Researcher: The target is SufU, a sulfur transfer protein of Fe-S cluster assembly, from Pseudostreptobacillus hongkongensis. The site spans its N-terminus and first helix, plus a helical stretch further along the chain.

Target sequence: MNLEKLYQQTILEYNRSDLKKEIDDPTDVERGHNPSCGDDLSLVLKIDGNKIVDASFLGNGCAISTASSAILVELIKDKDVDFAKKLVTAFFKMMKSESLTEDERNILGNSEILEITKDMPARIKCSTLSWHSLKVILEKY

Starting design, a 74-residue minibinder: HLSLAERIRIFNERAKPLRKEFPDAFAGFDANKPGTYSGFLERVGALKLKDSVRILRLIVRTLYSPEFLEFLKQ

Backbone model:
Amino acid sequence: MNLEKLYQQTILEYNRSDLKKEIDDPTDVERGHNPSCGDDLSLVLKIDGNKIVDASFLGNGCAISTASSAILVELIKDKDVDFAKKLVTAFFKMMKSESLTEDERNILGNSEILEITKDMPARIKCSTLSWHSLKVILEKY
Amino acid sequence: HLSLAERIRIFNERAKPLRKEFPDAFAGFDANKPGTYSGFLERVGALKLKDSVRILRLIVRTLYSPEFLEFLKQ
Repeated sequence: MNLEKLYQQTILEYNRSDLKKEIDDPTDVERGHNPSCGDDLSLVLKIDGNKIVDASFLGNGCAISTASSAILVELIKDKDVDFAKKLVTAFFKMMKSESLTEDERNILGNSEILEITKDMPARIKCSTLSWHSLKVILEKY
Repeated sequence: HLSLAERIRIFNERAKPLRKEFPDAFAGFDANKPGTYSGFLERVGALKLKDSVRILRLIVRTLYSPEFLEFLKQ
């Protein structure tokens, strides 16, 4: 087994953790669409004041975009908007191969496993799809 | 800026509790020997998801670099 295969196996196991659900009275819905591969996932948040009180995603995506969205939702649920902004910043620094502090690495949590996709041009759009959606939502706050 | 040798030293230091917790996964593994990685990664993949992710995150955080990818080709 090589590092890429272990990564793919881990992604498939995350895909089985069904985190797709509707949210009652969401405050923010942002569609992420990749017309090249057909990924079409919407990030759905309920933000109350400075707190992300619920988070989910809906639609259809490949295994990587689904797993990346599941990890994202797990990381931001019940967190402050300010934490989510730090998370997005750290994530895109990681994907751009910029240096990260130990605190930024700790903020990333399980999304660190997605770093491998930065070196795979066909997969990087899948990994980042919902993270771009989150960035757009957070600009309003 | 970190050399591969420094990355391996950091990995080995931070891996100590994981080696104790998962001795069968680390059996026969030497981070300085590229040939031991294939068997190691296979045994890591056989763990429960939460444990595989813990070890995979450590590899990514400490070892993963262009130098490491070249090292694994040996």

Modeller: All structures and outcomes here come from computation, not experiment. Each round edits the current lead, the best binder so far.

Researcher: Does the S38L, G45T variant retain less affinity than the starting design?

Modeller: Yes, it is predicted to retain less. In the binder's second helix, Leu38 trades serine's hydrogen bond to the target's Met1 backbone for contact with Asn2. Thr45 rests against target Leu6 and Gln9 but loses glycine's backbone hydrogen bond to Gln9. Either loss could matter.

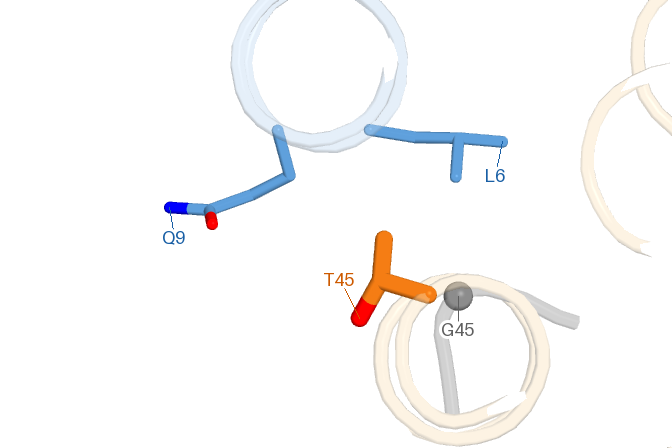
G45T beside target Leu6 and Gln9, with the old side chain gray, the new one orange and target residues blue. Dashes in these pictures mark polar contacts in a single prediction; the text goes by what most predictions agree on, which may be fewer bonds.

Researcher: Consider V44W with R57Y. Does it raise, lower or preserve binding?

Modeller: It lowers predicted binding sharply, leaving no reliable pose. In the lead, Val44 touches target Leu6, while third-helix Arg57 forms a salt bridge with target Glu112 and hydrogen bonds to Gly109 and Asn110. Tyrosine lacks that charge, and tryptophan may be too bulky.

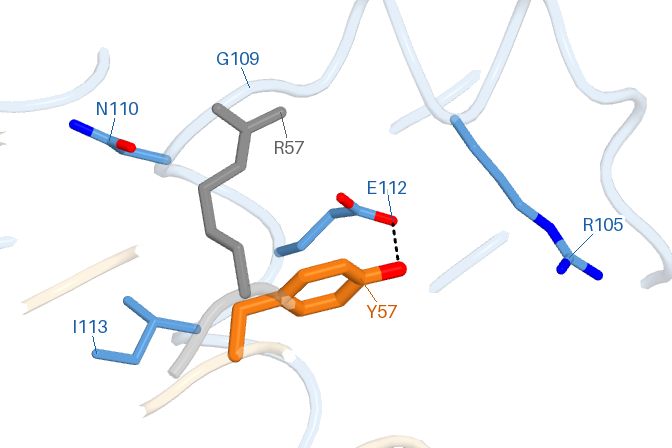
R57Y near target Gly109, Asn110 and Glu112.

Researcher: Is R14K with L41F worth pursuing?

Modeller: Yes, it is expected to bind better and becomes the current lead. Phe41 covers target Met1, Asn2, Leu3 and Leu6 as leucine did, perhaps more fully. First-helix Lys14 gives up arginine's salt bridge to target Glu102, so the ring seems the likelier benefit.

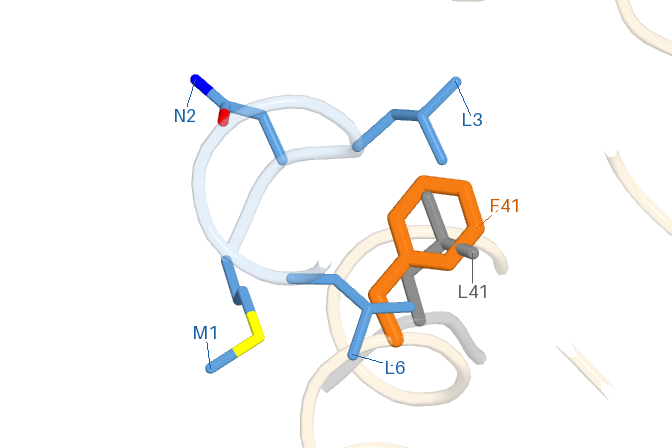
L41F against target Met1, Asn2, Leu3 and Leu6.

Researcher: Does F41N with E42F improve affinity?

Modeller: No, predicted affinity drops. Small, polar Asn41 abandons the patch phenylalanine covered and merely grazes target Asn2. Phe42 is as peripheral as the glutamate was, so moving the ring one position along apparently cannot compensate.

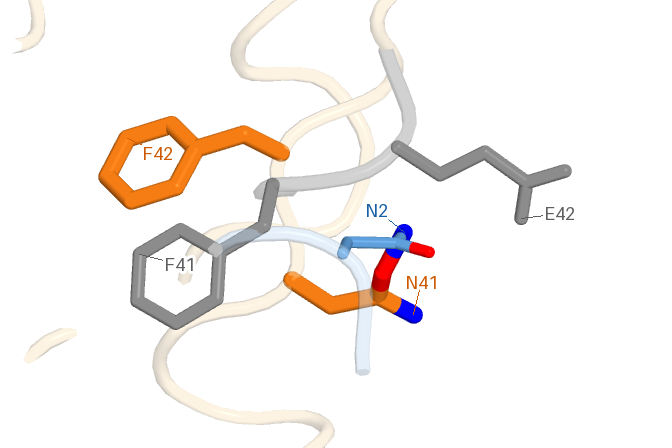
F41N and E42F near target Asn2, with the old binder laid onto the new pose.

Researcher: With V53L and L56F, does the binder become less sticky?

Modeller: No, it is modelled as about equally sticky, so the lead stays. On the third helix, Leu53 adds target Thr10 and Ile113 to valine's contacts, while Phe56 adds target Leu3 and Tyr7 to leucine's. Touching more residues need not mean fitting better.

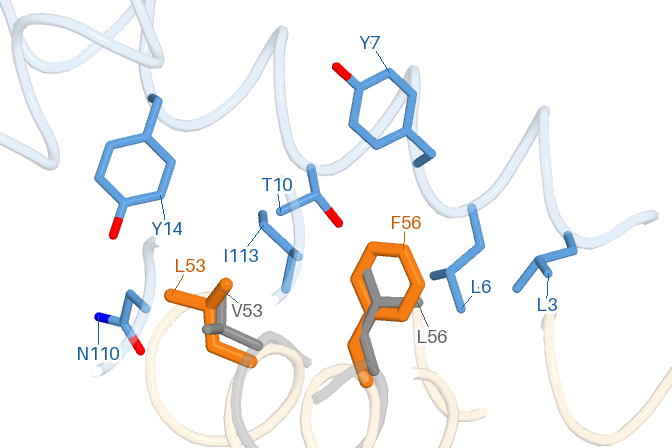
V53L and L56F among target Leu3, Tyr7, Thr10 and Ile113.

Researcher: Does the S38G, K48P variant retain less affinity?

Modeller: No, it is predicted to hold more, and both edits carry forward. The contacts don't explain why: Gly38 loses the hydrogen bond to target Met1, and loop position 48 makes no lasting contact before or after. Proline might stiffen that loop.

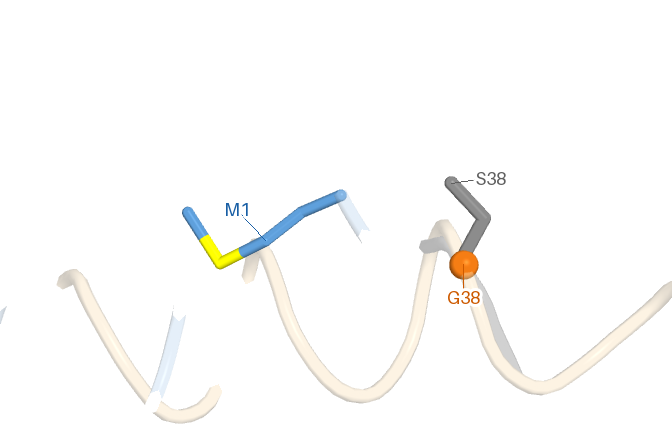
S38G beside target Met1.

Researcher: What does R57M with R61Q do to binding?

Modeller: It lowers it greatly in the prediction. Both third-helix arginines formed salt bridges with target Glu112. Met57 only leans on that glutamate and loses the bond to the target's Gly109 backbone, while Gln61 offers a neutral hydrogen bond. This acidic spot appears to want positive charge.

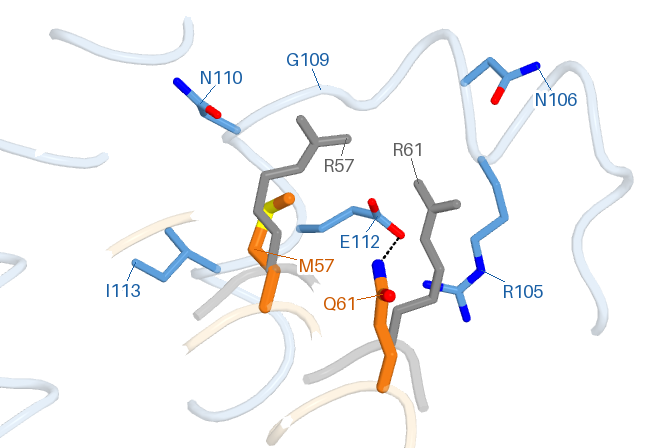
R57M and R61Q around target Arg105, Gly109 and Glu112.

Researcher: Is F41M with L56M worth taking further?

Modeller: No, its computed binding is far worse. Both methionines keep their predecessors' partners, and Met56 adds target Tyr7, although binder Val60 loses target Ile116. That hardly explains so large a fall; flexible chains may fill these spaces less snugly.

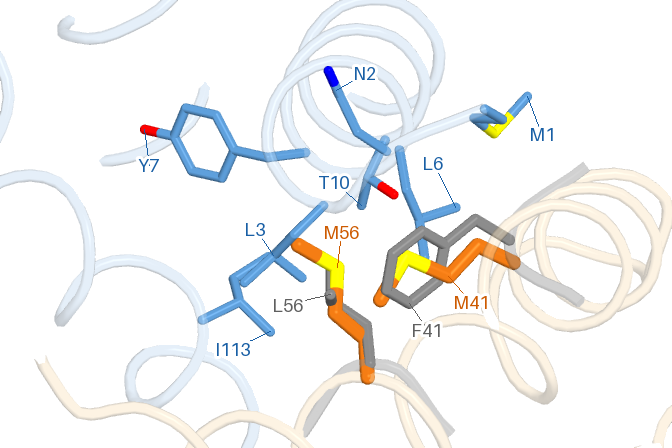
F41M and L56M along target Met1, Leu3, Leu6, Tyr7 and Ile113.

Researcher: Does affinity improve in the round with E42S and R57Q?

Modeller: No, it is expected to drop. Position 42 remains marginal. Gln57 hydrogen-bonds to target Glu112, but both binder salt bridges to that residue disappear, along with the bond to the target's Gly109 backbone. Polarity alone seems a poor substitute for arginine.

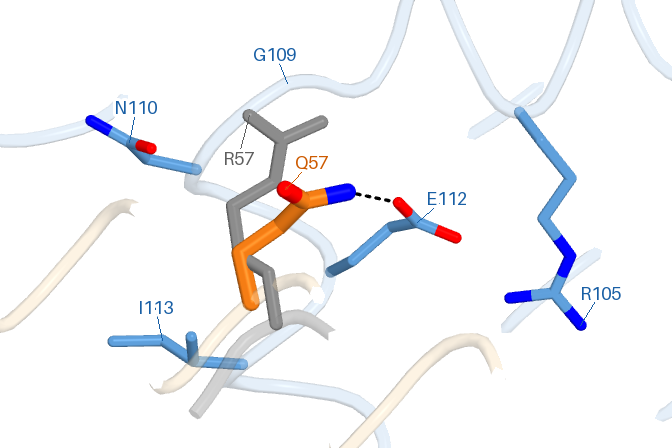
R57Q near target Gly109, Asn110 and Glu112.

Researcher: Do L49Q and S52E make the binder less sticky?

Modeller: Yes, much less by prediction, with no dependable pose. On the lead's third helix, Leu49 lies against target Glu13 and Tyr14, and Ser52 brushes target Thr10. The edits remove a hydrophobic contact and may put negative charge near Glu13.

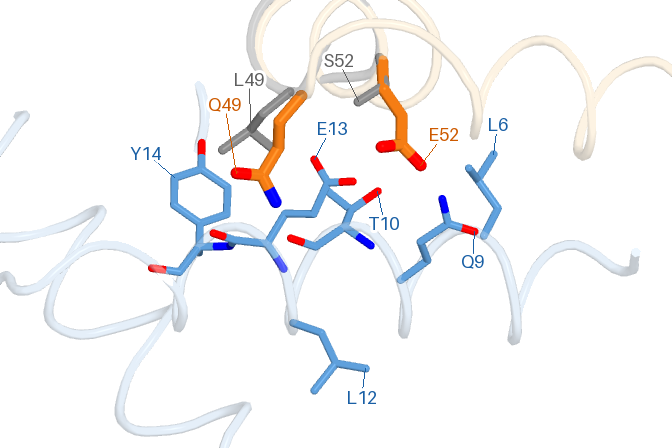
L49Q and S52E near target Thr10, Glu13 and Tyr14, with the variant laid onto the earlier design's pose.

Researcher: Does the E42M, R57H variant retain less affinity?

Modeller: Yes, far less is predicted, and its placement is uncertain. Binder Glu42 hardly touched the target, so suspicion falls on His57, which is shorter than arginine and mostly uncharged, a poor partner for target Glu112.

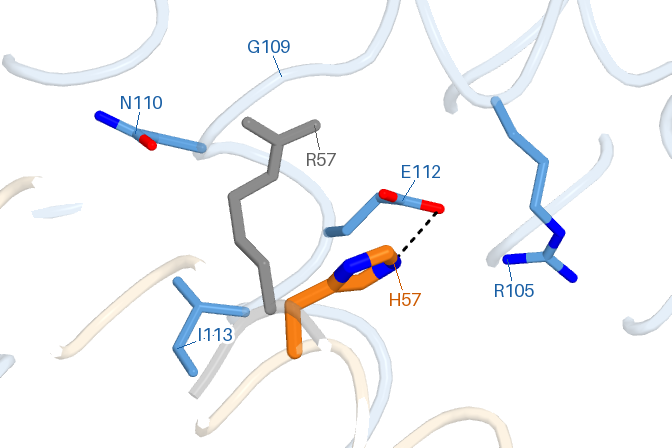
R57H near target Gly109, Asn110 and Glu112.

Researcher: Consider K14R with L49F. Is binding raised, lowered or preserved?

Modeller: Raised, in the prediction, making this the current lead. Arg14 regains the salt bridge to target Glu102. Phe49 keeps leucine's contacts with target Glu13 and Tyr14 and extends to Thr10, plausibly because a broad ring suits that helix face.

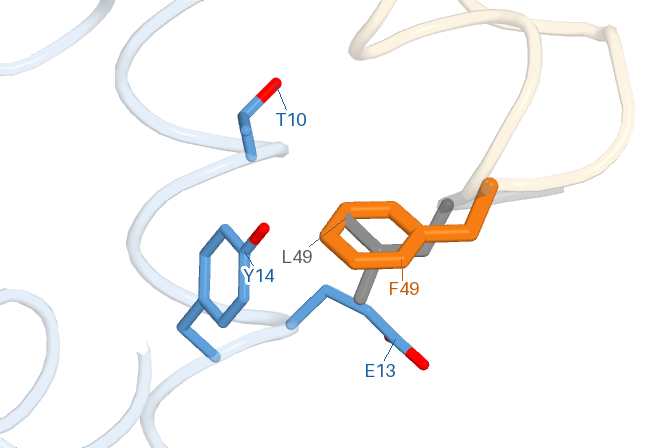
L49F against target Thr10, Glu13 and Tyr14.

Researcher: Is R14E with G38S worth pursuing?

Modeller: Not for binding, which is computed as about unchanged, so the lead stays. Binder positions 14 and 61 lose their salt bridges to target Glu102, while Ser38 recovers its bond to target Met1. Either these effects cancel or neither position matters much.

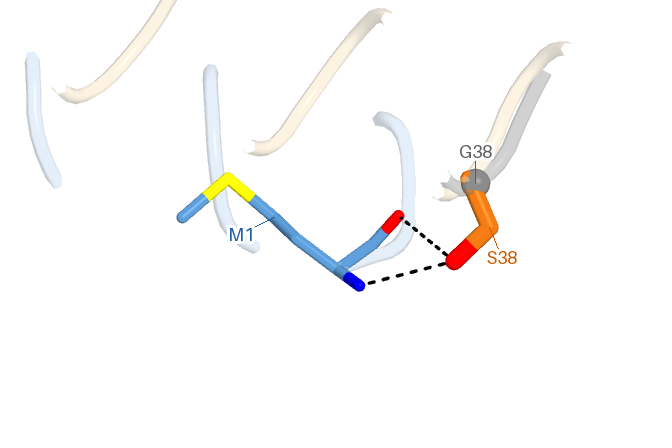
G38S beside target Met1.

Researcher: Does V44I with L56P improve affinity?

Modeller: No, predicted affinity plunges. Ile44 touches target Leu6 as valine did. Pro56 keeps target Tyr7, adding a backbone hydrogen bond, but loses Leu6, Thr10 and Ile113, and binder Val60 leaves target Ile113 and Ile116. Proline probably distorts the third helix.

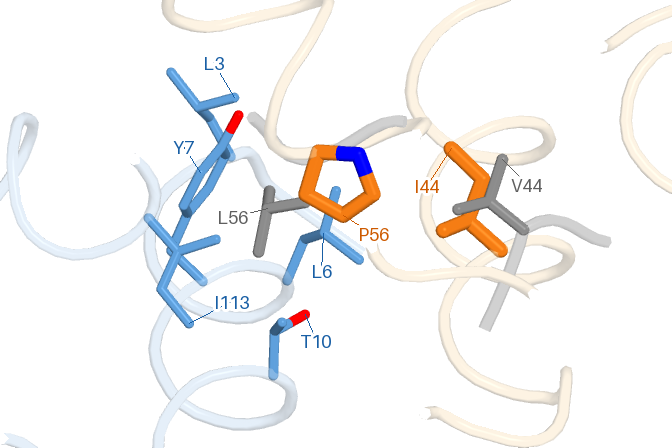
V44I and L56P near target Leu6, Tyr7, Thr10 and Ile113.

Researcher: With F49Y and V60S, is the binder less sticky?

Modeller: Yes, it is modelled as less sticky. Tyr49 loses target Thr10. Ser60 exchanges valine's packing against target Ile113 and Ile116 for hydrogen bonds to Glu115 and the Glu112 backbone. These likely fail to repay the lost hydrophobic contact.

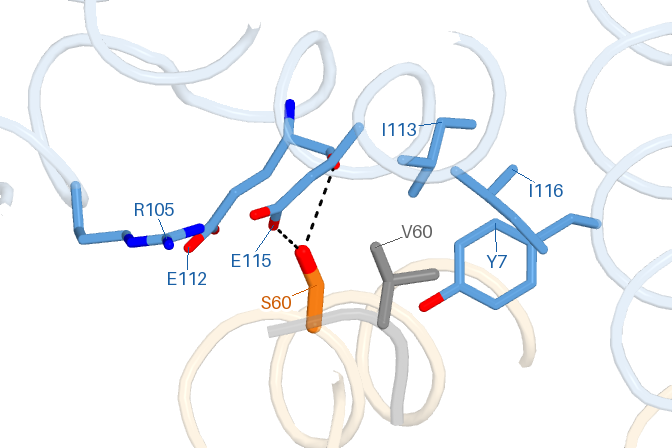
V60S among target Glu112, Ile113, Glu115 and Ile116.

Researcher: Does the F49E, L69F variant retain less affinity?

Modeller: Yes, much less is predicted, and no convincing pose emerges. Glu49 replaces the ring with a charge that target Glu13 could repel. Fourth-helix Leu69 only skimmed target Leu3, making position 49 the likelier cause.

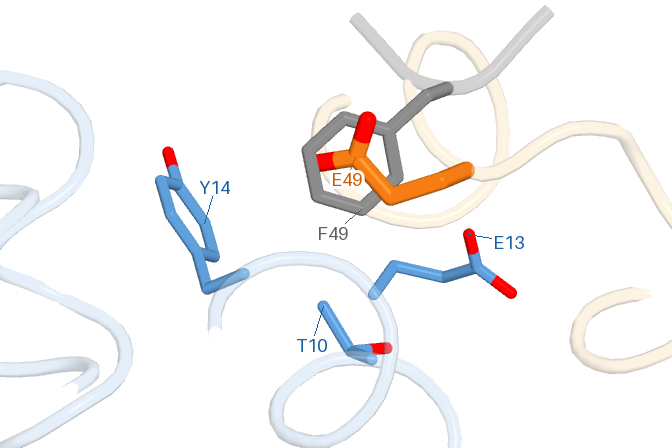
F49E near target Thr10, Glu13 and Tyr14.

Researcher: How does R57T with F68I affect binding?

Modeller: It lowers predicted binding steeply. Short Thr57 touches target Ile113 but loses arginine's links to Gly109, Asn110 and Glu112. Fourth-helix Ile68 sheds only a faint contact with target Leu3, which again points to position 57.

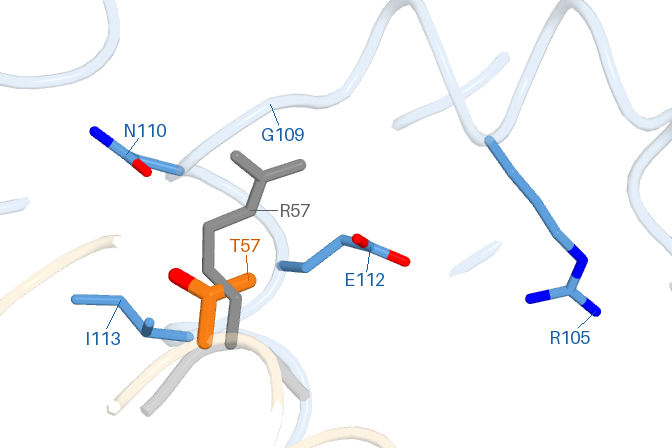
R57T near target Gly109, Asn110, Glu112 and Ile113.

Researcher: Which design comes out best overall?

Modeller: The lead from the K14R, L49F round. It carries S38G, L41F, K48P and L49F, with Arg14 restored. Its interface is confidently modelled, and its predicted binding is far better than the starting design's.

Final sequence: HLSLAERIRIFNERAKPLRKEFPDAFAGFDANKPGTYGGFFERVGALPFKDSVRILRLIVRTLYSPEFLEFLKQ

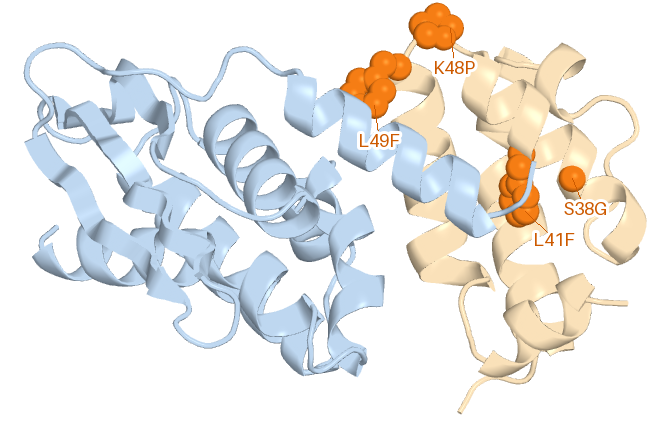
The final complex, with the target pale blue, the binder pale orange and side chains that differ from the start as orange spheres.

Researcher: What does this target want from a binder?

Modeller: The edits came in pairs, so individual roles are inferred. The predictions favor phenylalanine at binder position 41, over the target's N-terminus, and at 49, over its Thr10, Glu13 and Tyr14. They favor hydrophobic packing from Leu56 and Val60 against the target's Leu6, Tyr7, Ile113 and Ile116, with phenylalanine tolerated at 56 alongside Leu53. Beside target Glu112 they favor arginine at 57 and probably 61; every variant replacing Arg57 fares worse. Gly38 and Pro48 help as a pair, while Arg14 may be dispensable. The predictions discourage polar side chains at 41, 49 and 60, proline at 56, and methionine at both 41 and 56.